Researcher: The target is a putative quinol monooxygenase from Pseudooceanicola.

Target sequence: MSGKAIVVKFSCTAEQIEEFVKTAIGHAAKVRTEEGCLRCDVLRPDDDPNSVYLYELFKSPEALKEHAAMPYMKDFGAAIQKMVESRHRVDVTLQN

Starting minibinder: DEVIIDVTDIGNYSATHLPADLRAPFNQFLFMLNDFMVDELTADIGPWRFTAAVEDTPDGKRARVRATRLD

Every structure and binding outcome here comes from prediction, not measurement.

What happens with the binder substitutions G11D, Y13E and Q28Y?

Modeller: G11 and Y13 form backbone hydrogen bonds with target R89 and R87, while Q28 touches target G77, A78 and Q81. The combination is predicted to be neutral, so the start remains the incumbent. The backbone bonds persist and Y28 reaches target K74, but E13 loses packing against R87 and D11 lies near target D91, a like charge. These effects may cancel.

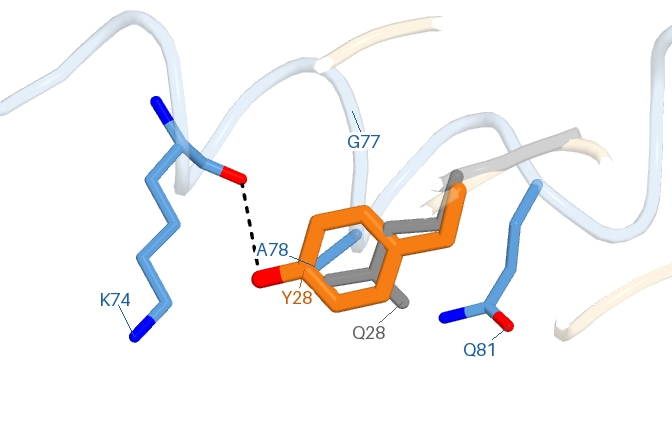
Q28Y beside target K74, G77, A78 and Q81, with the old side chain gray, the new one orange and target residues blue. Throughout, dashed lines are the polar contacts of just the one model drawn; some don't hold up in repeat predictions, and the text doesn't count them.

Researcher: What about F31V?

Modeller: F31 rests against target M73, F76, G77 and R87. Valine brings a large predicted loss and is dropped. The binder has no reliable placement, probably because valine is too small to replace the ring.

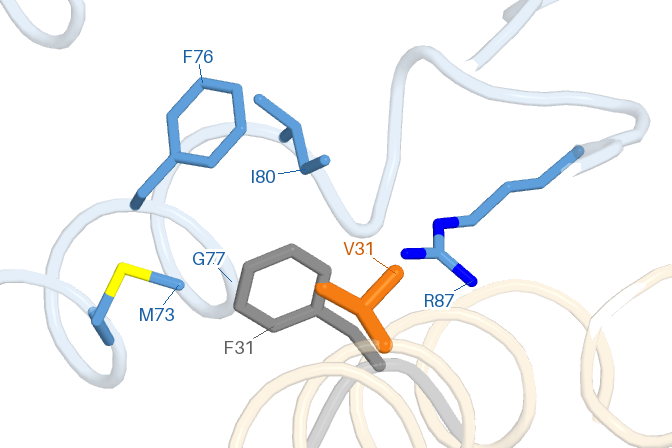
F31V with target M73, F76, G77 and R87.

Researcher: And G11S?

Modeller: This loop glycine bonds to the backbone of target R89. The candidate ranks higher and becomes the incumbent. Serine keeps that bond and adds packing against R89, plausibly helping without placing a negative charge near target D91.

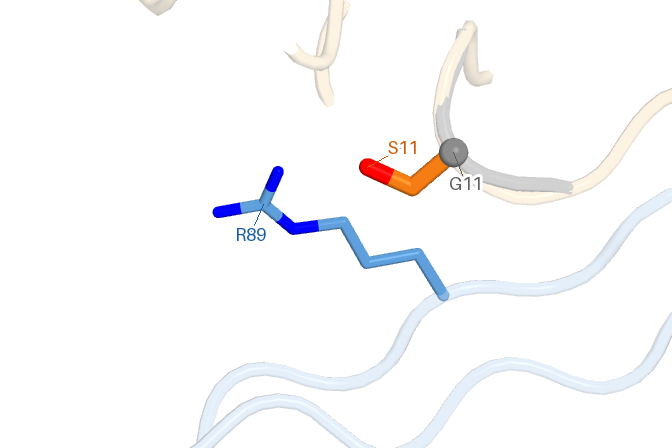
G11S beside target R89.

Researcher: How does D35L fare?

Modeller: D35, on the binder's helix, forms salt bridges with target R87 and R89. The substitution is predicted to be deleterious, so D35 stays. Leucine settles against target A68 and M73, but the arginines lose their charge partner, a likely cost.

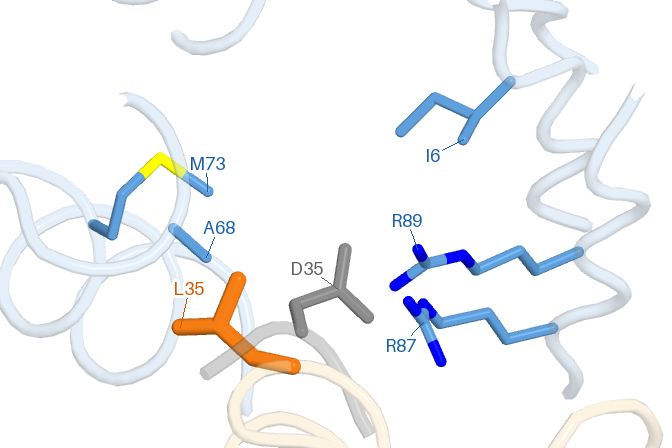
D35L among target A68, M73, R87 and R89.

Researcher: What do S14H, Q28E and F31D do together?

Modeller: S14 bonds to the backbone of target E85 and touches S86, while Q28 and F31 lie against the target helix around G77. This candidate ranks far lower and is discarded. No dependable complex emerges. A charge in F31's largely hydrophobic site is a plausible cause, though the other substitutions may contribute.

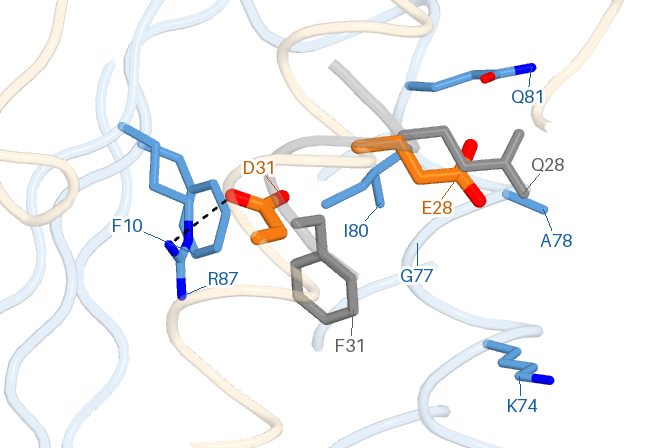
Q28E and F31D with target G77, A78, Q81 and R87.

Researcher: What about N12T?

Modeller: N12, on the binder's pairing strand, leans against target H88. Threonine ranks worse and is not kept. It hydrogen-bonds to H88 instead, and the contacts do not explain the loss.

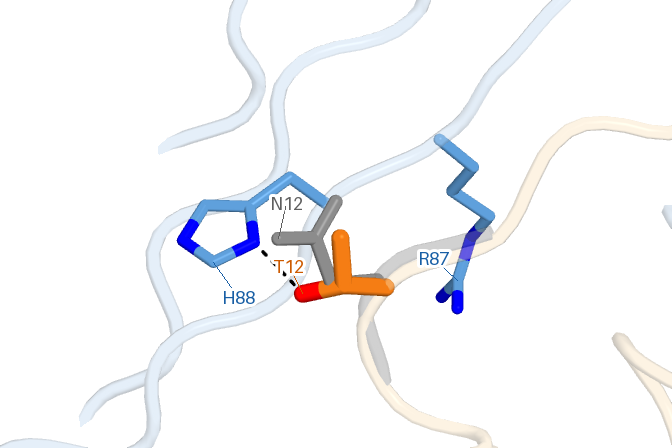
N12T near target R87 and H88.

Researcher: And Q28L?

Modeller: Q28 lies over target G77, A78 and Q81, hydrogen-bonding to the last. Leucine gives a predicted gain and is carried forward. The hydrogen bond goes, the packing stays, and binder M32 now meets target K74. A nonpolar side chain probably suits the surface formed by glycine and alanine.

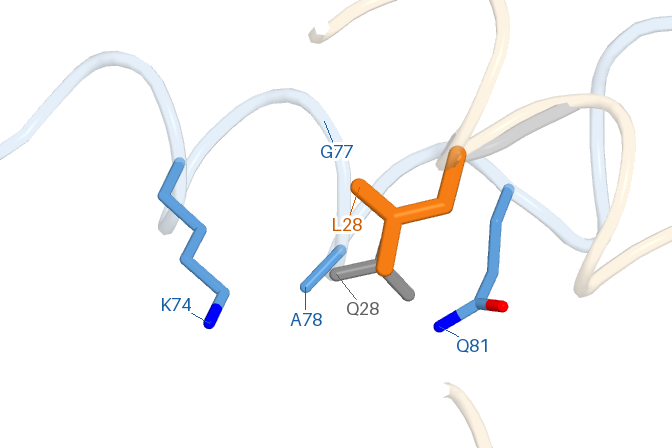
Q28L with target K74, G77, A78 and Q81.

Researcher: How do N34D, D35L and D71N compare with that incumbent?

Modeller: N34 only grazes target R87 and R89, D35 bridges to both, and D71 has no lasting target contact. The candidate ranks lower and is set aside. D34 takes over the salt bridges and L35 meets target A68 and M73. However, binder F36 loses target M73, and binder M37 loses target L64 and K65, which may account for the decline.

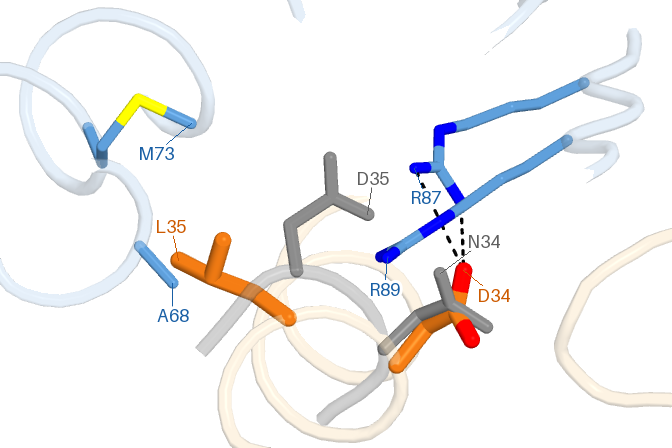
N34D and D35L with target A68, M73, R87 and R89.

Researcher: What does F36E do?

Modeller: F36 sits against target M73 and K74. The result is a predicted loss, so the incumbent stands. Glutamate forms a salt bridge with K74, which apparently cannot make up for removing the aromatic ring.

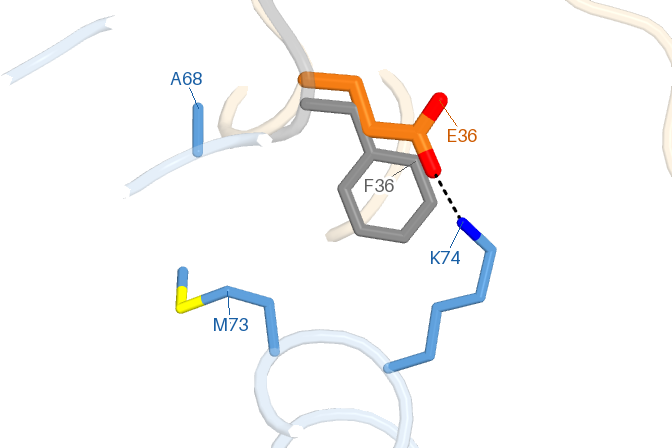
F36E near target A68, M73 and K74.

Researcher: What about A15S, M32L and N34D?

Modeller: A15 pairs with the backbone of target E85, M32 touches target K74, and N34 skims the arginines. This candidate ranks better and becomes the incumbent. S15 and L32 preserve the earlier contacts. D34 forms a salt bridge with target R87 and bonds through its backbone to R89, while binder D35 leaves the arginines for target A68 and M73. That rearrangement may help, but no substitution can be credited individually.

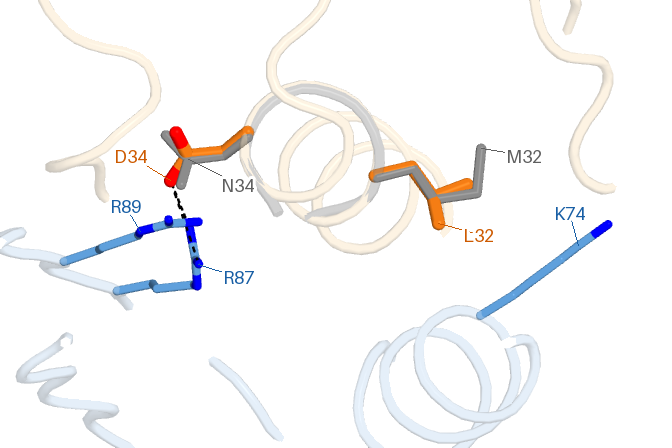
N34D and M32L with target K74, R87 and R89.

Researcher: How does D35L fare in this background?

Modeller: D35 now rests on target A68 and M73. The ranking is essentially unchanged, and aspartate stays. Leucine touches the same residues. Its earlier cost as a lone substitution probably disappears because D35 no longer has salt bridges to lose.

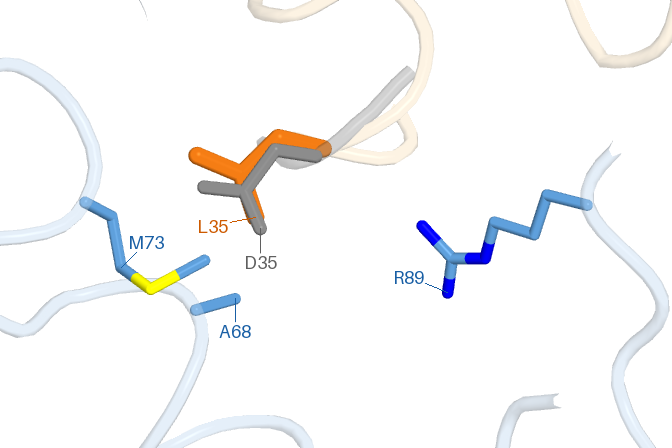
D35L beside target A68, M73 and R89.

Researcher: And T16R, N27H and F31Y?

Modeller: T16 touches target E85, N27 bonds to the target backbone at Q81 and V84, and F31 occupies the site by target F76. Together they bring a large predicted loss, and none is kept. R16 scarcely reaches E85, H27 loses the Q81 bond, and Y31 bonds to the backbone of target M73 while leaving R87. Binder S14 also loses its bond to E85. Any of these disruptions could matter.

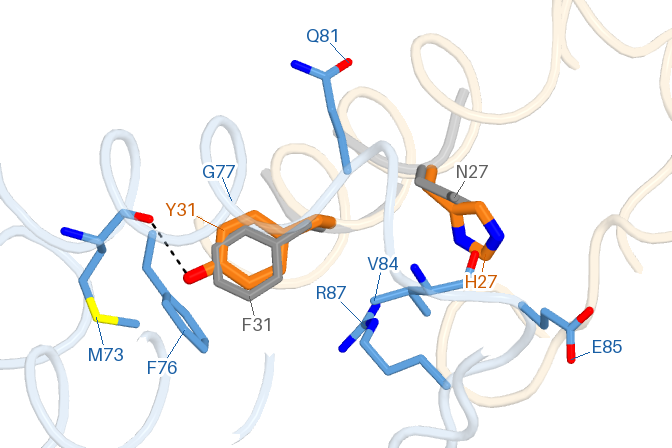
F31Y and N27H with target M73, F76, Q81, V84 and R87.

Researcher: What happens with I45V?

Modeller: I45, on another binder strand, only brushes target Q81. Valine is predicted to be neutral and is not adopted. Its contact is equally faint, suggesting that this position is peripheral.

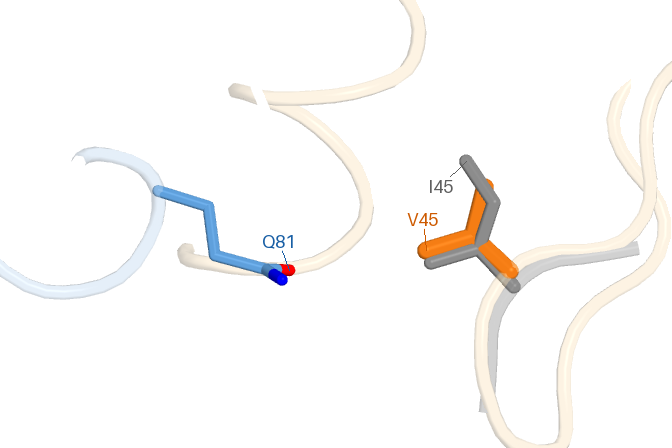
I45V near target Q81.

Researcher: What about S14T?

Modeller: S14 hydrogen-bonds to the backbone of target E85. The candidate ranks about level with the incumbent, which stays. Threonine exchanges that bond for packing against target S86, perhaps an even trade.

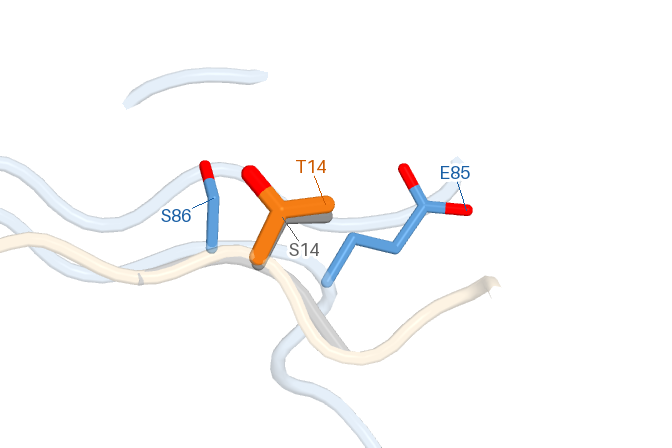
S14T beside target E85 and S86.

Researcher: How do A24E, F31D and D34E fare?

Modeller: A24 nestles against target Q81 and K82, F31 fills its hydrophobic site, and D34 engages target R87 and R89. The set is predicted to be strongly deleterious and is rejected. The binder's placement is too uncertain to read contacts. F31D is again suspect, though not isolated.

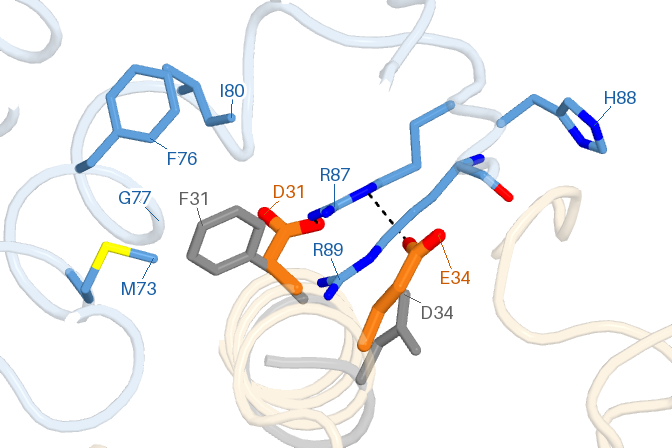
F31D and D34E with target M73, F76, R87 and R89.

Researcher: And N12S, A24S and D34E?

Modeller: N12 touches target H88, A24 meets target Q81 and K82, and D34 bridges to target R87. This candidate ranks far worse, leaving the incumbent in place. S12 and S24 add hydrogen bonds to H88 and Q81, and E34 keeps the salt bridge but trades the backbone bond to target R89 for packing. These modest shifts do not explain so large a loss.

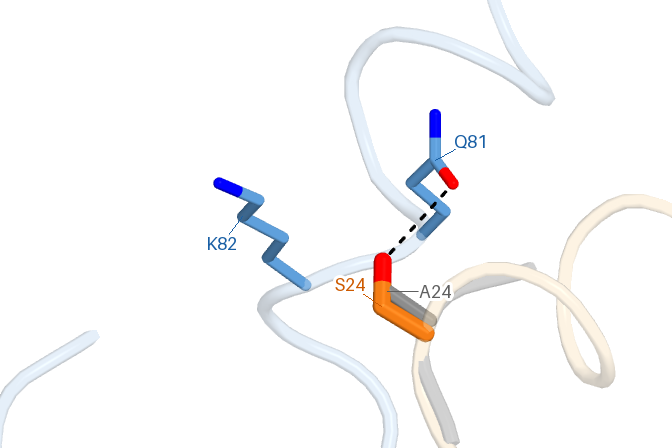
A24S beside target Q81 and K82.

Researcher: What about I4F, L30M and F36Y?

Modeller: I4 and L30 have no persistent target contact, and F36 by now only grazes target A68. The combination is predicted to be beneficial and is kept. F4 and M30 remain off the interface, while Y36 lightly brushes target A68 and K74. The contacts leave the gain unexplained, although better packing within the binder is possible.

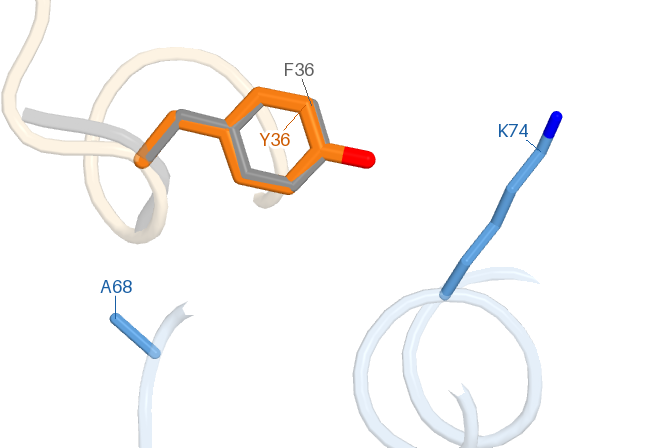
F36Y near target A68 and K74.

Researcher: Which design ranks highest overall?

Modeller: That last candidate, which ranks far above the start and has a confidently predicted interface. It carries I4F, G11S, A15S, Q28L, L30M, M32L, N34D and F36Y.

Final sequence: DEVFIDVTDISNYSSTHLPADLRAPFNLFMFLLDDYMVDELTADIGPWRFTAAVEDTPDGKRARVRATRLD

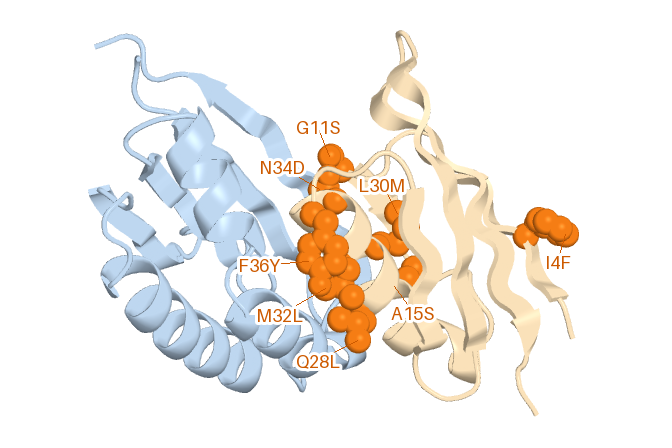
The final complex, with the target pale blue, the binder pale orange and side chains that differ from the start as orange spheres.

Researcher: What does this target want from a binder?

Modeller: The predictions favor a strand and a helix acting together. Binder positions 11, 13 and 15 pair with the target backbone at R89, R87 and E85. Serine is favored at 11 and asparagine at 12, while 14 accepts serine or threonine.

On the binder's helix, they favor phenylalanine at 31 against target M73, F76 and G77, leucine at 28 over target G77 and A78, and an aspartate facing target R87, supplied here by position 34. With D34 alongside S15 and L32, position 35 tolerates aspartate or leucine. The best design also retains a small alanine at 24, a backbone-bonding asparagine at 27 and an aromatic ring at 36.

The predictions argue against shrinking F31, putting glutamate at 36 or leaving the target arginines without an acidic partner. Aspartate or tyrosine at 31 and glutamate at 34 also look risky, though they appear only in combinations. A new hydrogen bond or salt bridge does not by itself ensure a predicted gain, particularly when it replaces packing.